Engineer: The target is a metal-binding protein, or possibly one domain of it: MQRPVHLDPRSPLVLDTLELGRRPGSTRTAQRTVAAPADLGTDVIGIPEGSDLELDLRLEAVMEGVLVTGSVRGRAVGECVRCLGEVVDDVDVSLTELYVYPERATAAAEAGDDEEDVRELEGDLVDLEPALRDAVVTALPFRPLCRPDCPGLCSECGAPLADDPDHSHETLDPRWSALSGLVSPVDETKES

The starting design is an 87-residue minibinder: SLPLRFARVALRYVKNVAYRFEVHLQGAQAGGEDVEPVKEAGRREAAQVQRIVESLEDDPAPAVQETLRKTRRHLVRFRRRIAAARN

Predicted starting complex, target first:
């Protein structure tokens, strides 16, 4: 009995596995350039919506379904956590996901009842978008830096220290000048 | 929570790459092919999981720590399977 397709086969992140077939060991490649969807990344770094994503994928029929492997390439843009300067990161992320044939999915979900999510084919269609989002999140730096040893911002005025390593306050606040010889820096140890 | 999302993605990822390793290992063994390329791919993926775990290991949330503990168990098992695999 044919089922309505919830996925749009014209969607750029939907793969059609019809030509692959279901014989275990059958393989096909899929190469595409697609426009990046919205919100691809984290709050601090991501691949801009509409920018090019290059997909180089291999589909393999296995006993349980279709194993999708390959790479997703794009350009992520974000902000350095130290100085707020722009970070550009060319990502080449691995994708590895099993999509189970629907007739096998109920048994798999019940067997792994404490933490198993099972991705399913919908008819012959694979929705890559959730897996692509997972792959991107795992590949992006959690704390992006414009360079490994970024000196950050001046604690007094907020100026980027990388632009002026000899930075000093040219217009001293008289209150701070009077205190500079007498005040210990706040240390990181816990105080009781 | 973003750290918990990262931890859950890492857990799913290590399970997926361990599954892929077993499928590809079985294929190479059945075909009489060298298993070393499959083992090298597995080592790279295990190293990626390790980096994610290390980036989150100091997060104070109990749910993050519980998810990381599960991720580490799968990672240990995966590394043992890679080391044990033979031509």
């Amino acid at each position: 009995m044919q089922r309505p397709v919830h996925l749009d086969p014209r969607s750029p992140l939907v793969l059609d596995t019809l030509e692959l077939g279901r014989r275990p060991g059958s393989t096909r490649t899929a190469q595409r350039t697609v426009a990046a969807p919205a919100d691809l990344g984290t709050d601090v770094i991501g691949i801009p919506e509409g920018s090019d994503l290059e997909l180089d994928l291999r589909l393999e029929a296995v006993m349980e379904g279709v194993l999708v492997t390959g790479s997703v390439r794009g350009r992520a843009v974000g902000e350095c956590v130290r100085c707020l300067g722009e970070v550009v990161d060319d990502v080449d992320v691995s994708l590895t996901e099993l999509y189970v044939y629907p007739e096998r999915a109920t048994a798999a979900a019940e067997a792994g009842d404490d933490e198993e999510d099972v991705r399913e084919l919908e008819g012959d269609l694979v929705d890559l978008e959730p897996a692509l989002r997972d792959a991107v999140v795992t590949a992006l730096p959690f704390r992006p830096l414009c360079r490994p040893d970024c000196p950050g911002l001046c604690s007094e005025c907020g100026a980027p220290l990388a632009d002026d390593p000899d930075h000093s306050h040219e217009t001293l606040d008289p209150r701070w000048s009077a205190l500079s010889g007498l005040v210990s820096p706040v240390d990181e140890t816990k105080e009781s | 929570s973003l750290p918990l999302r990262f931890a859950r993605v890492a857990l799913r990822y290590v399970k997926n790459v361990a599954y892929r390793f077993e499928v590809h290992l079985q294929g190479a063994q059945a075909g009489g092919e060298d298993v070393e390329p499959v083992k090298e791919a597995g080592r790279r993926e295990a190293a990626q999981v390790q980096r994610i775990v290390e980036s989150l290991e100091d997060d104070p949330a109990p749910a993050v720590q519980e998810t990381l503990r599960k991720t580490r168990r799968h990672l240990v098992r995966f590394r043992r399977r890679i080391a044990a695999a033979r031509n």

How does it sit?

Analyst: Mainly along helix 1. Binder Leu2, Phe6 and Val9 cover a patch formed by target Thr42, Asp134, Val137, Thr138 and Phe142. Further along, binder Asn16, Val17, Tyr19 and Arg20 lie across the target strands around Leu67 and Thr96. Helices 2 and 3 add smaller contacts. Every structure here, and every gain, loss or tie, is computed rather than measured.

Engineer: Binder Tyr19 hydrogen-bonds to target Glu64 and rests on Leu67 and Leu98. What does Tyr19Arg do?

Analyst: It is predicted to be harmful. The mutant has no reliable pose, but arginine is plausibly a poor substitute for a ring against two leucines.

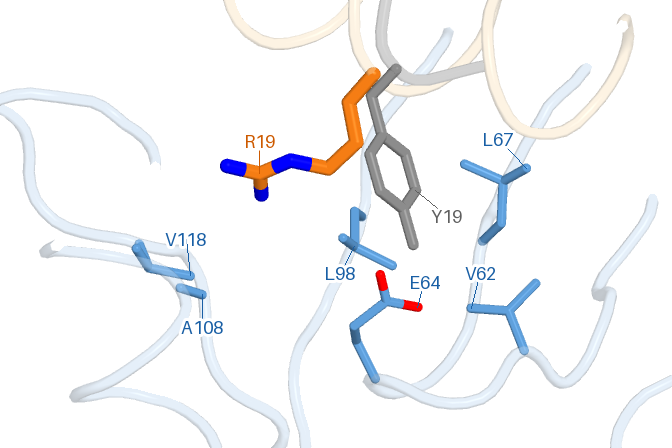
Tyr19Arg near target Glu64, Leu67 and Leu98, with the old side chain gray, the new one orange and target residues blue. These views use one predicted model apiece and draw its polar contacts as dashes; a bond that most other predictions lack is treated as absent in the text.

Engineer: Binder Arg12 hydrogen-bonds to the backbone of target Asp117, but lies against the like-charged Arg119. What about Arg12Tyr?

Analyst: It scores below the parent sequence, and its placement is uncertain. Arginine's bonding in this largely acidic area may outweigh the repulsion.

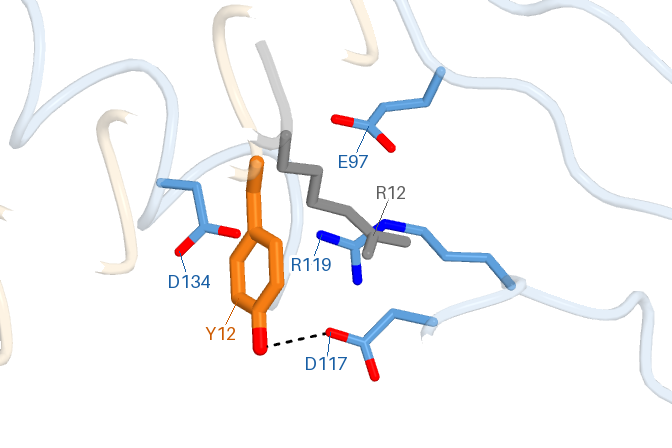
Arg12Tyr with target Glu97, Asp117, Arg119 and Asp134.

Engineer: And Arg12Trp, at the same spot?

Analyst: That is also expected to hurt, again with no dependable pose. Both results suggest that a flexible, positive side chain suits this site better than a ring.

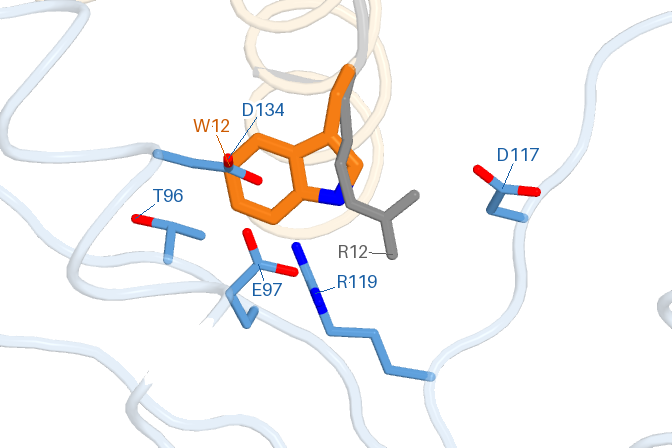
Arg12Trp laid onto the earlier design's pose, near target Glu97, Asp117 and Arg119.

Engineer: Binder Arg5, early in helix 1, only grazes target Gly41, Arg133 and Val137. How does Arg5Tyr fare?

Analyst: The modelled interface improves greatly, and this becomes the parent sequence. Tyr5 hydrogen-bonds to target Asp134 and lies against both it and Val137. A ring with a hydroxyl probably suits this half-polar, half-greasy surface.

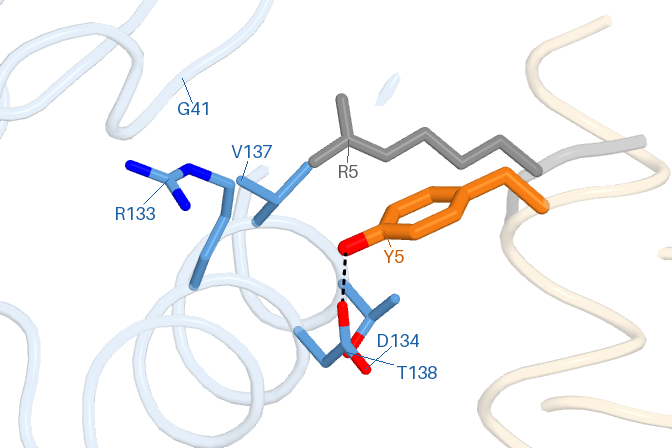
Arg5Tyr with target Arg133, Asp134 and Val137.

Engineer: Binder Val9 sits against target Asp134 and Thr138. What happens with Val9Leu?

Analyst: The mutant is predicted to bind far more weakly. No trustworthy pose emerges, so I can only infer that the longer side chain lacks room against the target helix.

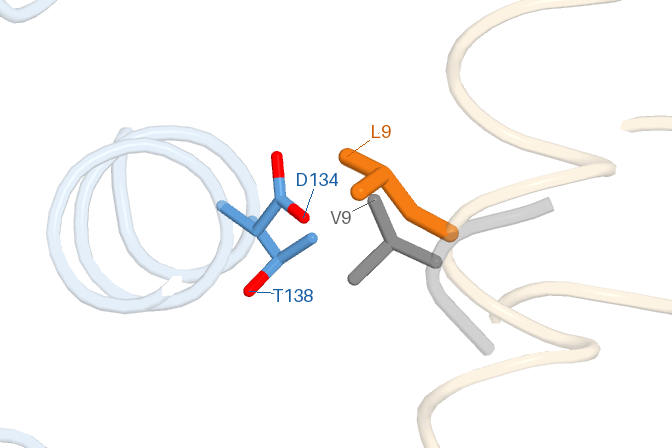
Val9Leu with target Asp134 and Thr138.

Engineer: In this parent sequence, neither Ala41 nor Leu56 on binder helix 2 keeps steady contact. What of Ala41Arg with Leu56Val?

Analyst: The pair is predicted to be helpful, and both carry forward. Val56 meets target Phe142, while Arg41 brushes the strands around target Gly70 and Leu95. Binder Glu45 gains a hydrogen bond to target Thr96, and binder Ile52 settles against Thr138. Helix 2 may seat better, though neither replacement can be credited alone.

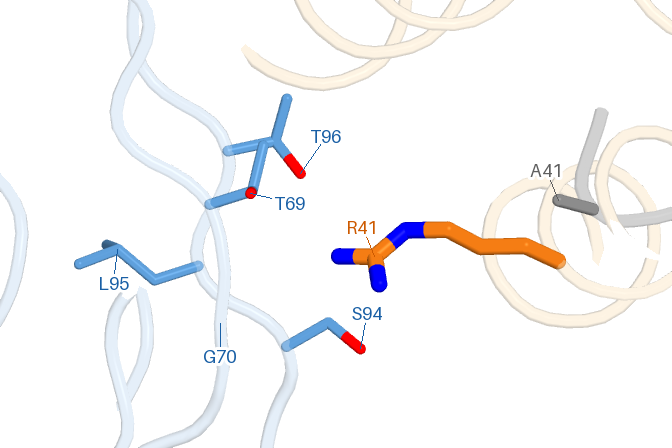
Ala41Arg with target Thr69, Gly70, Ser94, Leu95 and Thr96.

Engineer: Binder Val17 leans on target Thr96. What does Val17Ser do?

Analyst: It is predicted to be harmless, but is not kept. Ser17 hardly reaches Thr96, while binder Tyr13 gains a hydrogen bond to the target Ser94 backbone and binder Lys15 pairs with target Glu116, perhaps compensating.

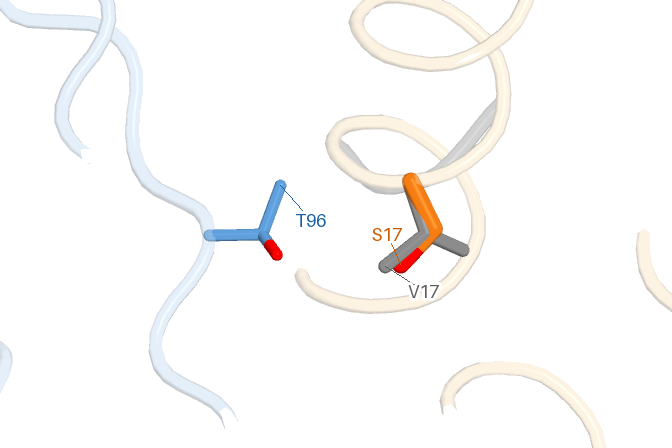
Val17Ser with target Thr96.

Engineer: Binder Phe6 nestles among target Val137, Thr138 and Phe142, beside binder Val9 on target Asp134 and Thr138. What about Phe6Gly plus Val9Asn?

Analyst: The modelled interface deteriorates sharply. Asn9 still touches Asp134 and hydrogen-bonds to Thr138, but Gly6 holds no lasting contact, and binder Pro3 leaves Phe142. Losing the ring is a likely cause, and glycine can loosen a helix, but the two replacements cannot be separated here.

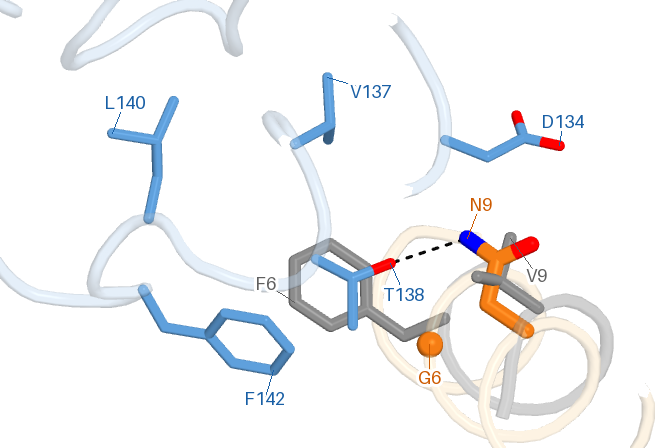
Phe6Gly and Val9Asn with target Asp134, Val137, Thr138 and Phe142.

Engineer: On helix 2, binder Arg41 lightly touches the target strands around Gly70 and Leu95, and binder Gln48 just reaches target Val93 and Ser94. How does Arg41Ser with Gln48Tyr fare?

Analyst: Together they are expected to hurt. Ser41 has no consistent partner, and Tyr48 only skirts target Val93, Ala135, Thr138 and Ala139. Helix 1 picks up some hydrogen bonding, but binder Glu45 loses its bond to target Thr96 and binder Ile52 comes off Thr138. Helix 2 seems less well seated, and either replacement could be responsible.

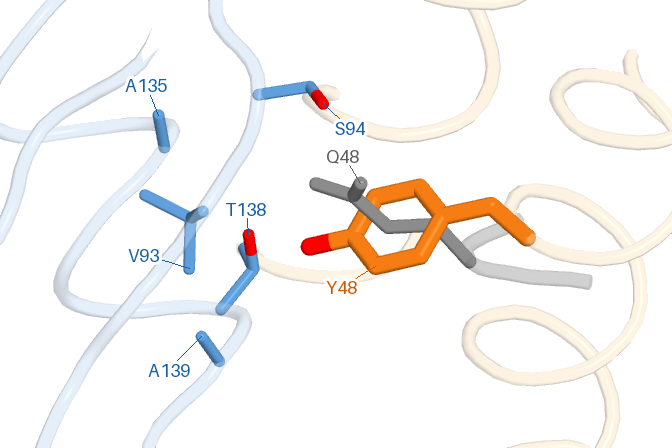
Gln48Tyr with target Val93, Ser94, Ala135, Thr138 and Ala139.

Engineer: Back to binder Phe6, with its ring on target Val137, Thr138 and Phe142. What does Phe6Glu do by itself?

Analyst: This mutant scores far below the parent sequence. Glu6 merely skims target Thr138 and Phe142, and binder Leu2 and Pro3 lose their hold on target Thr42 and Phe142, respectively. Trading the ring for a charge on this largely nonpolar patch seems to unseat the start of helix 1. Since nothing else is replaced, the loss can be traced to position 6.

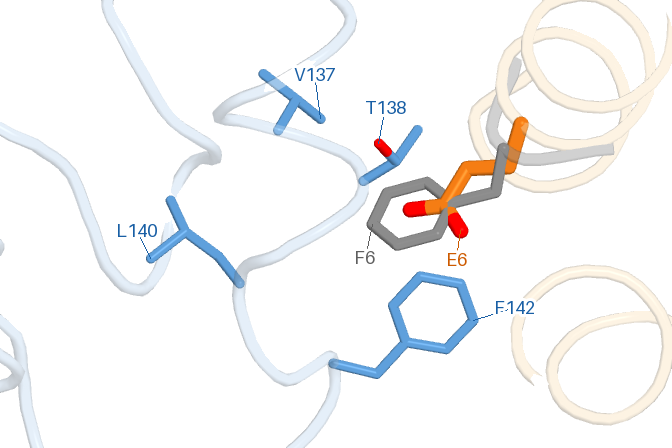
Phe6Glu with target Val137, Thr138, Leu140 and Phe142.

Engineer: Binder Pro3, at the start of helix 1, also rests against target Phe142. What about Pro3Ala?

Analyst: The modelled interface holds about level, and proline stays. Ala3 has only a glancing contact with Phe142, which suggests that this part of the packing contributes little while binder Phe6 is in place.

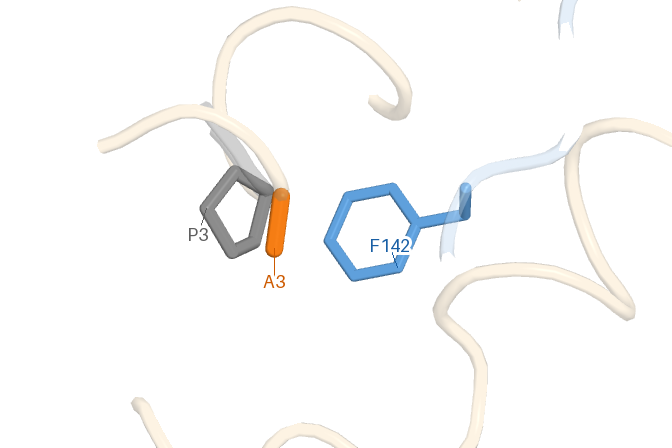
Pro3Ala with target Phe142.

Engineer: Binder Tyr5 hydrogen-bonds to target Asp134 and lies over it and Val137. What happens with Tyr5Arg in the present parent sequence?

Analyst: The mutant is predicted to bind more weakly. Arg5 now forms a salt bridge with Asp134 and contacts Val137, while the bond between binder Glu45 and target Thr96 disappears. A charge pair exposed to water often gains little, and here it apparently cannot make up for the ring.

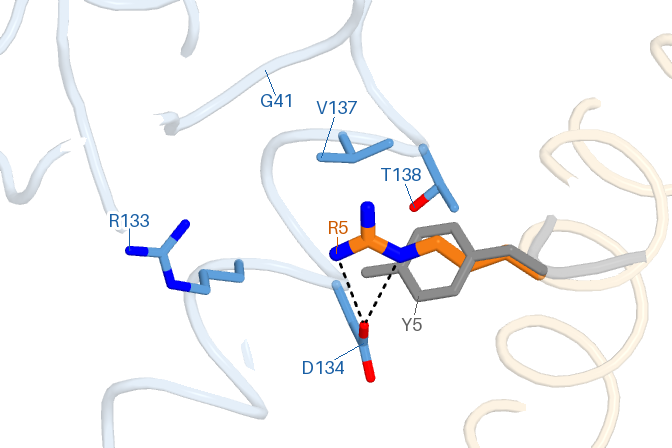
Tyr5Arg with target Arg133, Asp134 and Val137.

Engineer: Binder Glu45 makes that hydrogen bond to target Thr96 from helix 2. How does Glu45Leu fare?

Analyst: It scores about the same as the parent sequence and is not carried forward. Leu45 only grazes target Ser94 and Thr96. Binder Arg12 trades its bond to the target Asp117 backbone for a salt bridge with Asp134, and binder Tyr13 bonds to the backbone of target Ala135. The Glu45 bond is missing in several lower-scoring mutants, but this result suggests that its loss alone does not explain them.

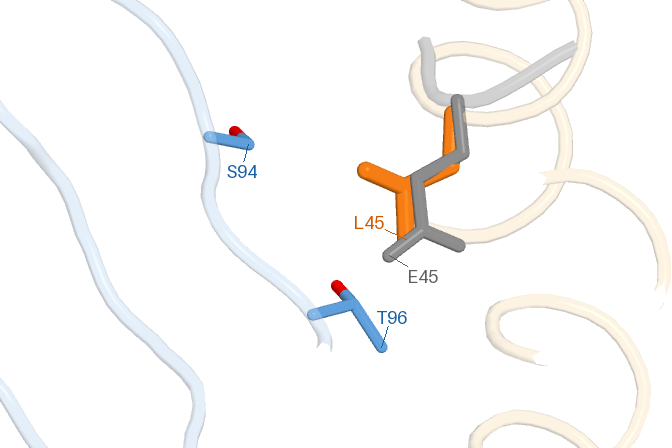
Glu45Leu with target Ser94 and Thr96.

Engineer: Binder Lys15, midway along helix 1, forms a salt bridge with target Asp114. What does Lys15Arg do?

Analyst: It is expected neither to help nor to hurt, so lysine remains. Arg15 loses the salt bridge and just brushes target Gly112 and Asp113. A positive charge near this acidic stretch may be enough without a particular pairing, or the position may simply matter little.

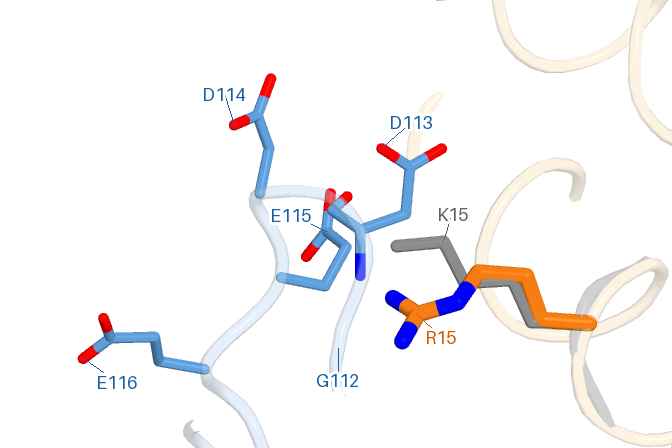
Lys15Arg with target Gly112, Asp113, Asp114, Glu115 and Glu116.

Engineer: And Tyr5Lys, replacing the binder ring that sits on target Asp134 and Val137?

Analyst: The modelled interface deteriorates. Lys5 makes a salt bridge with Asp134 but no longer packs against Val137. Both lysine and arginine pair with the aspartate and still trail tyrosine, so covering this surface probably matters more than matching its charge.

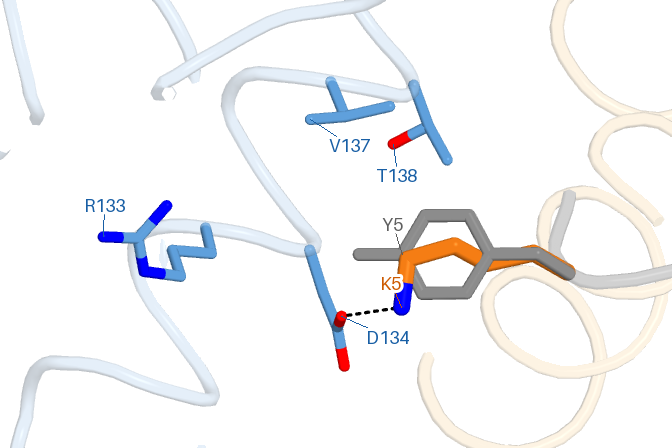
Tyr5Lys with target Arg133, Asp134, Val137 and Thr138.

Engineer: Binder Asn16, on helix 1, lies against target Thr96 and hydrogen-bonds to its backbone and to Glu97. What about Asn16Leu?

Analyst: This mutant is predicted to bind more tightly and becomes the parent sequence. Leu16 gives up those hydrogen bonds and rests against Glu97. Meanwhile, binder Tyr13 bonds to the target backbone at Ser94, and binder Arg41 does so at Gly70 and Leu95. Leucine favors a helix more than asparagine does and costs less to remove from water, so it may steady helix 1 and let nearby side chains settle onto the strands.

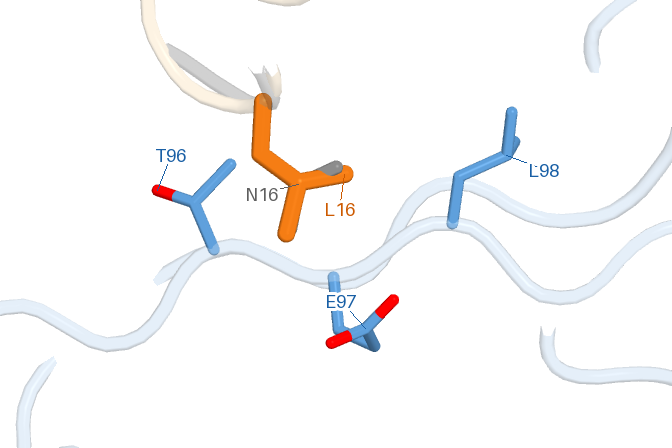
Asn16Leu with target Thr96, Glu97 and Leu98.

Engineer: Binder Ile52, on helix 2, sits against target Thr138. What happens with Ile52Val?

Analyst: The replacement is predicted to be harmless, with no clear gain, and isoleucine stays. Val52 still meets Thr138, although binder Arg12 no longer lies against target Asp117. The smaller branched side chain appears sufficient for this contact.

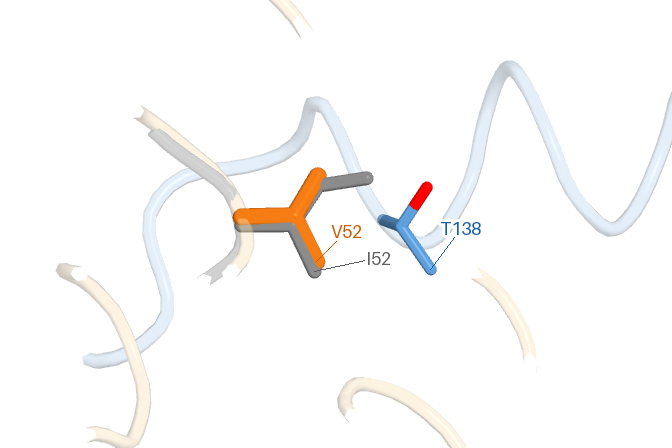
Ile52Val with target Thr138.

Engineer: Which design comes out best overall?

Analyst: The one carrying Arg5Tyr, Asn16Leu, Ala41Arg and Leu56Val. It scores far above the starting design, and its interface is predicted with confidence: SLPLYFARVALRYVKLVAYRFEVHLQGAQAGGEDVEPVKERGRREAAQVQRIVESVEDDPAPAVQETLRKTRRHLVRFRRRIAAARN

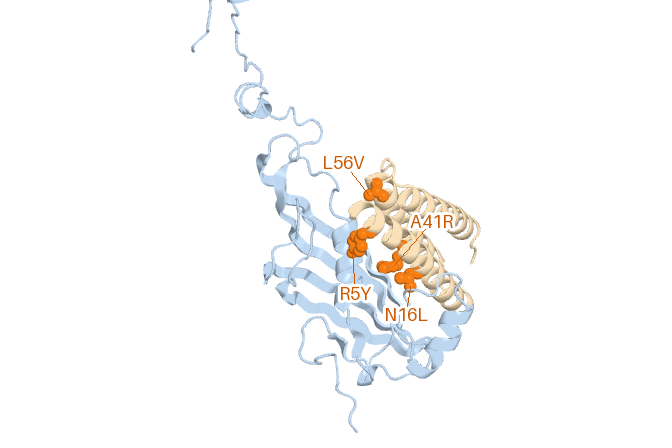
The whole final complex, with the target pale blue, the binder pale orange and the side chains that differ from the start as orange spheres.

Engineer: So what does this target want from a binder?

Analyst: The predictions favor a helix anchored on the patch formed by target Asp134, Val137, Thr138 and Phe142. On the binder, that means tyrosine at 5 to pack and hydrogen-bond, a nonpolar ring at 6 and a compact valine at 9. Further along, they favor arginine at 12 near target Glu97 and Asp117, leucine over asparagine at 16, and tyrosine at 19 reaching target Glu64 and Leu98. On helix 2, Arg41 and Val56 are favored as a pair, one bonding to the target strands and the other touching Phe142. Binder positions 3, 15, 17, 45 and 52 each tolerate the one replacement tried.

The predictions argue against a positive charge in place of Tyr5 or Tyr19, an acid in place of Phe6, a longer side chain such as leucine at 9, and aromatic rings at 12. They also disfavor Phe6Gly with Val9Asn, and Arg41Ser with Gln48Tyr. At positions 5 and 16, a side chain that packs well is expected to do more than one that adds a salt bridge or hydrogen bond.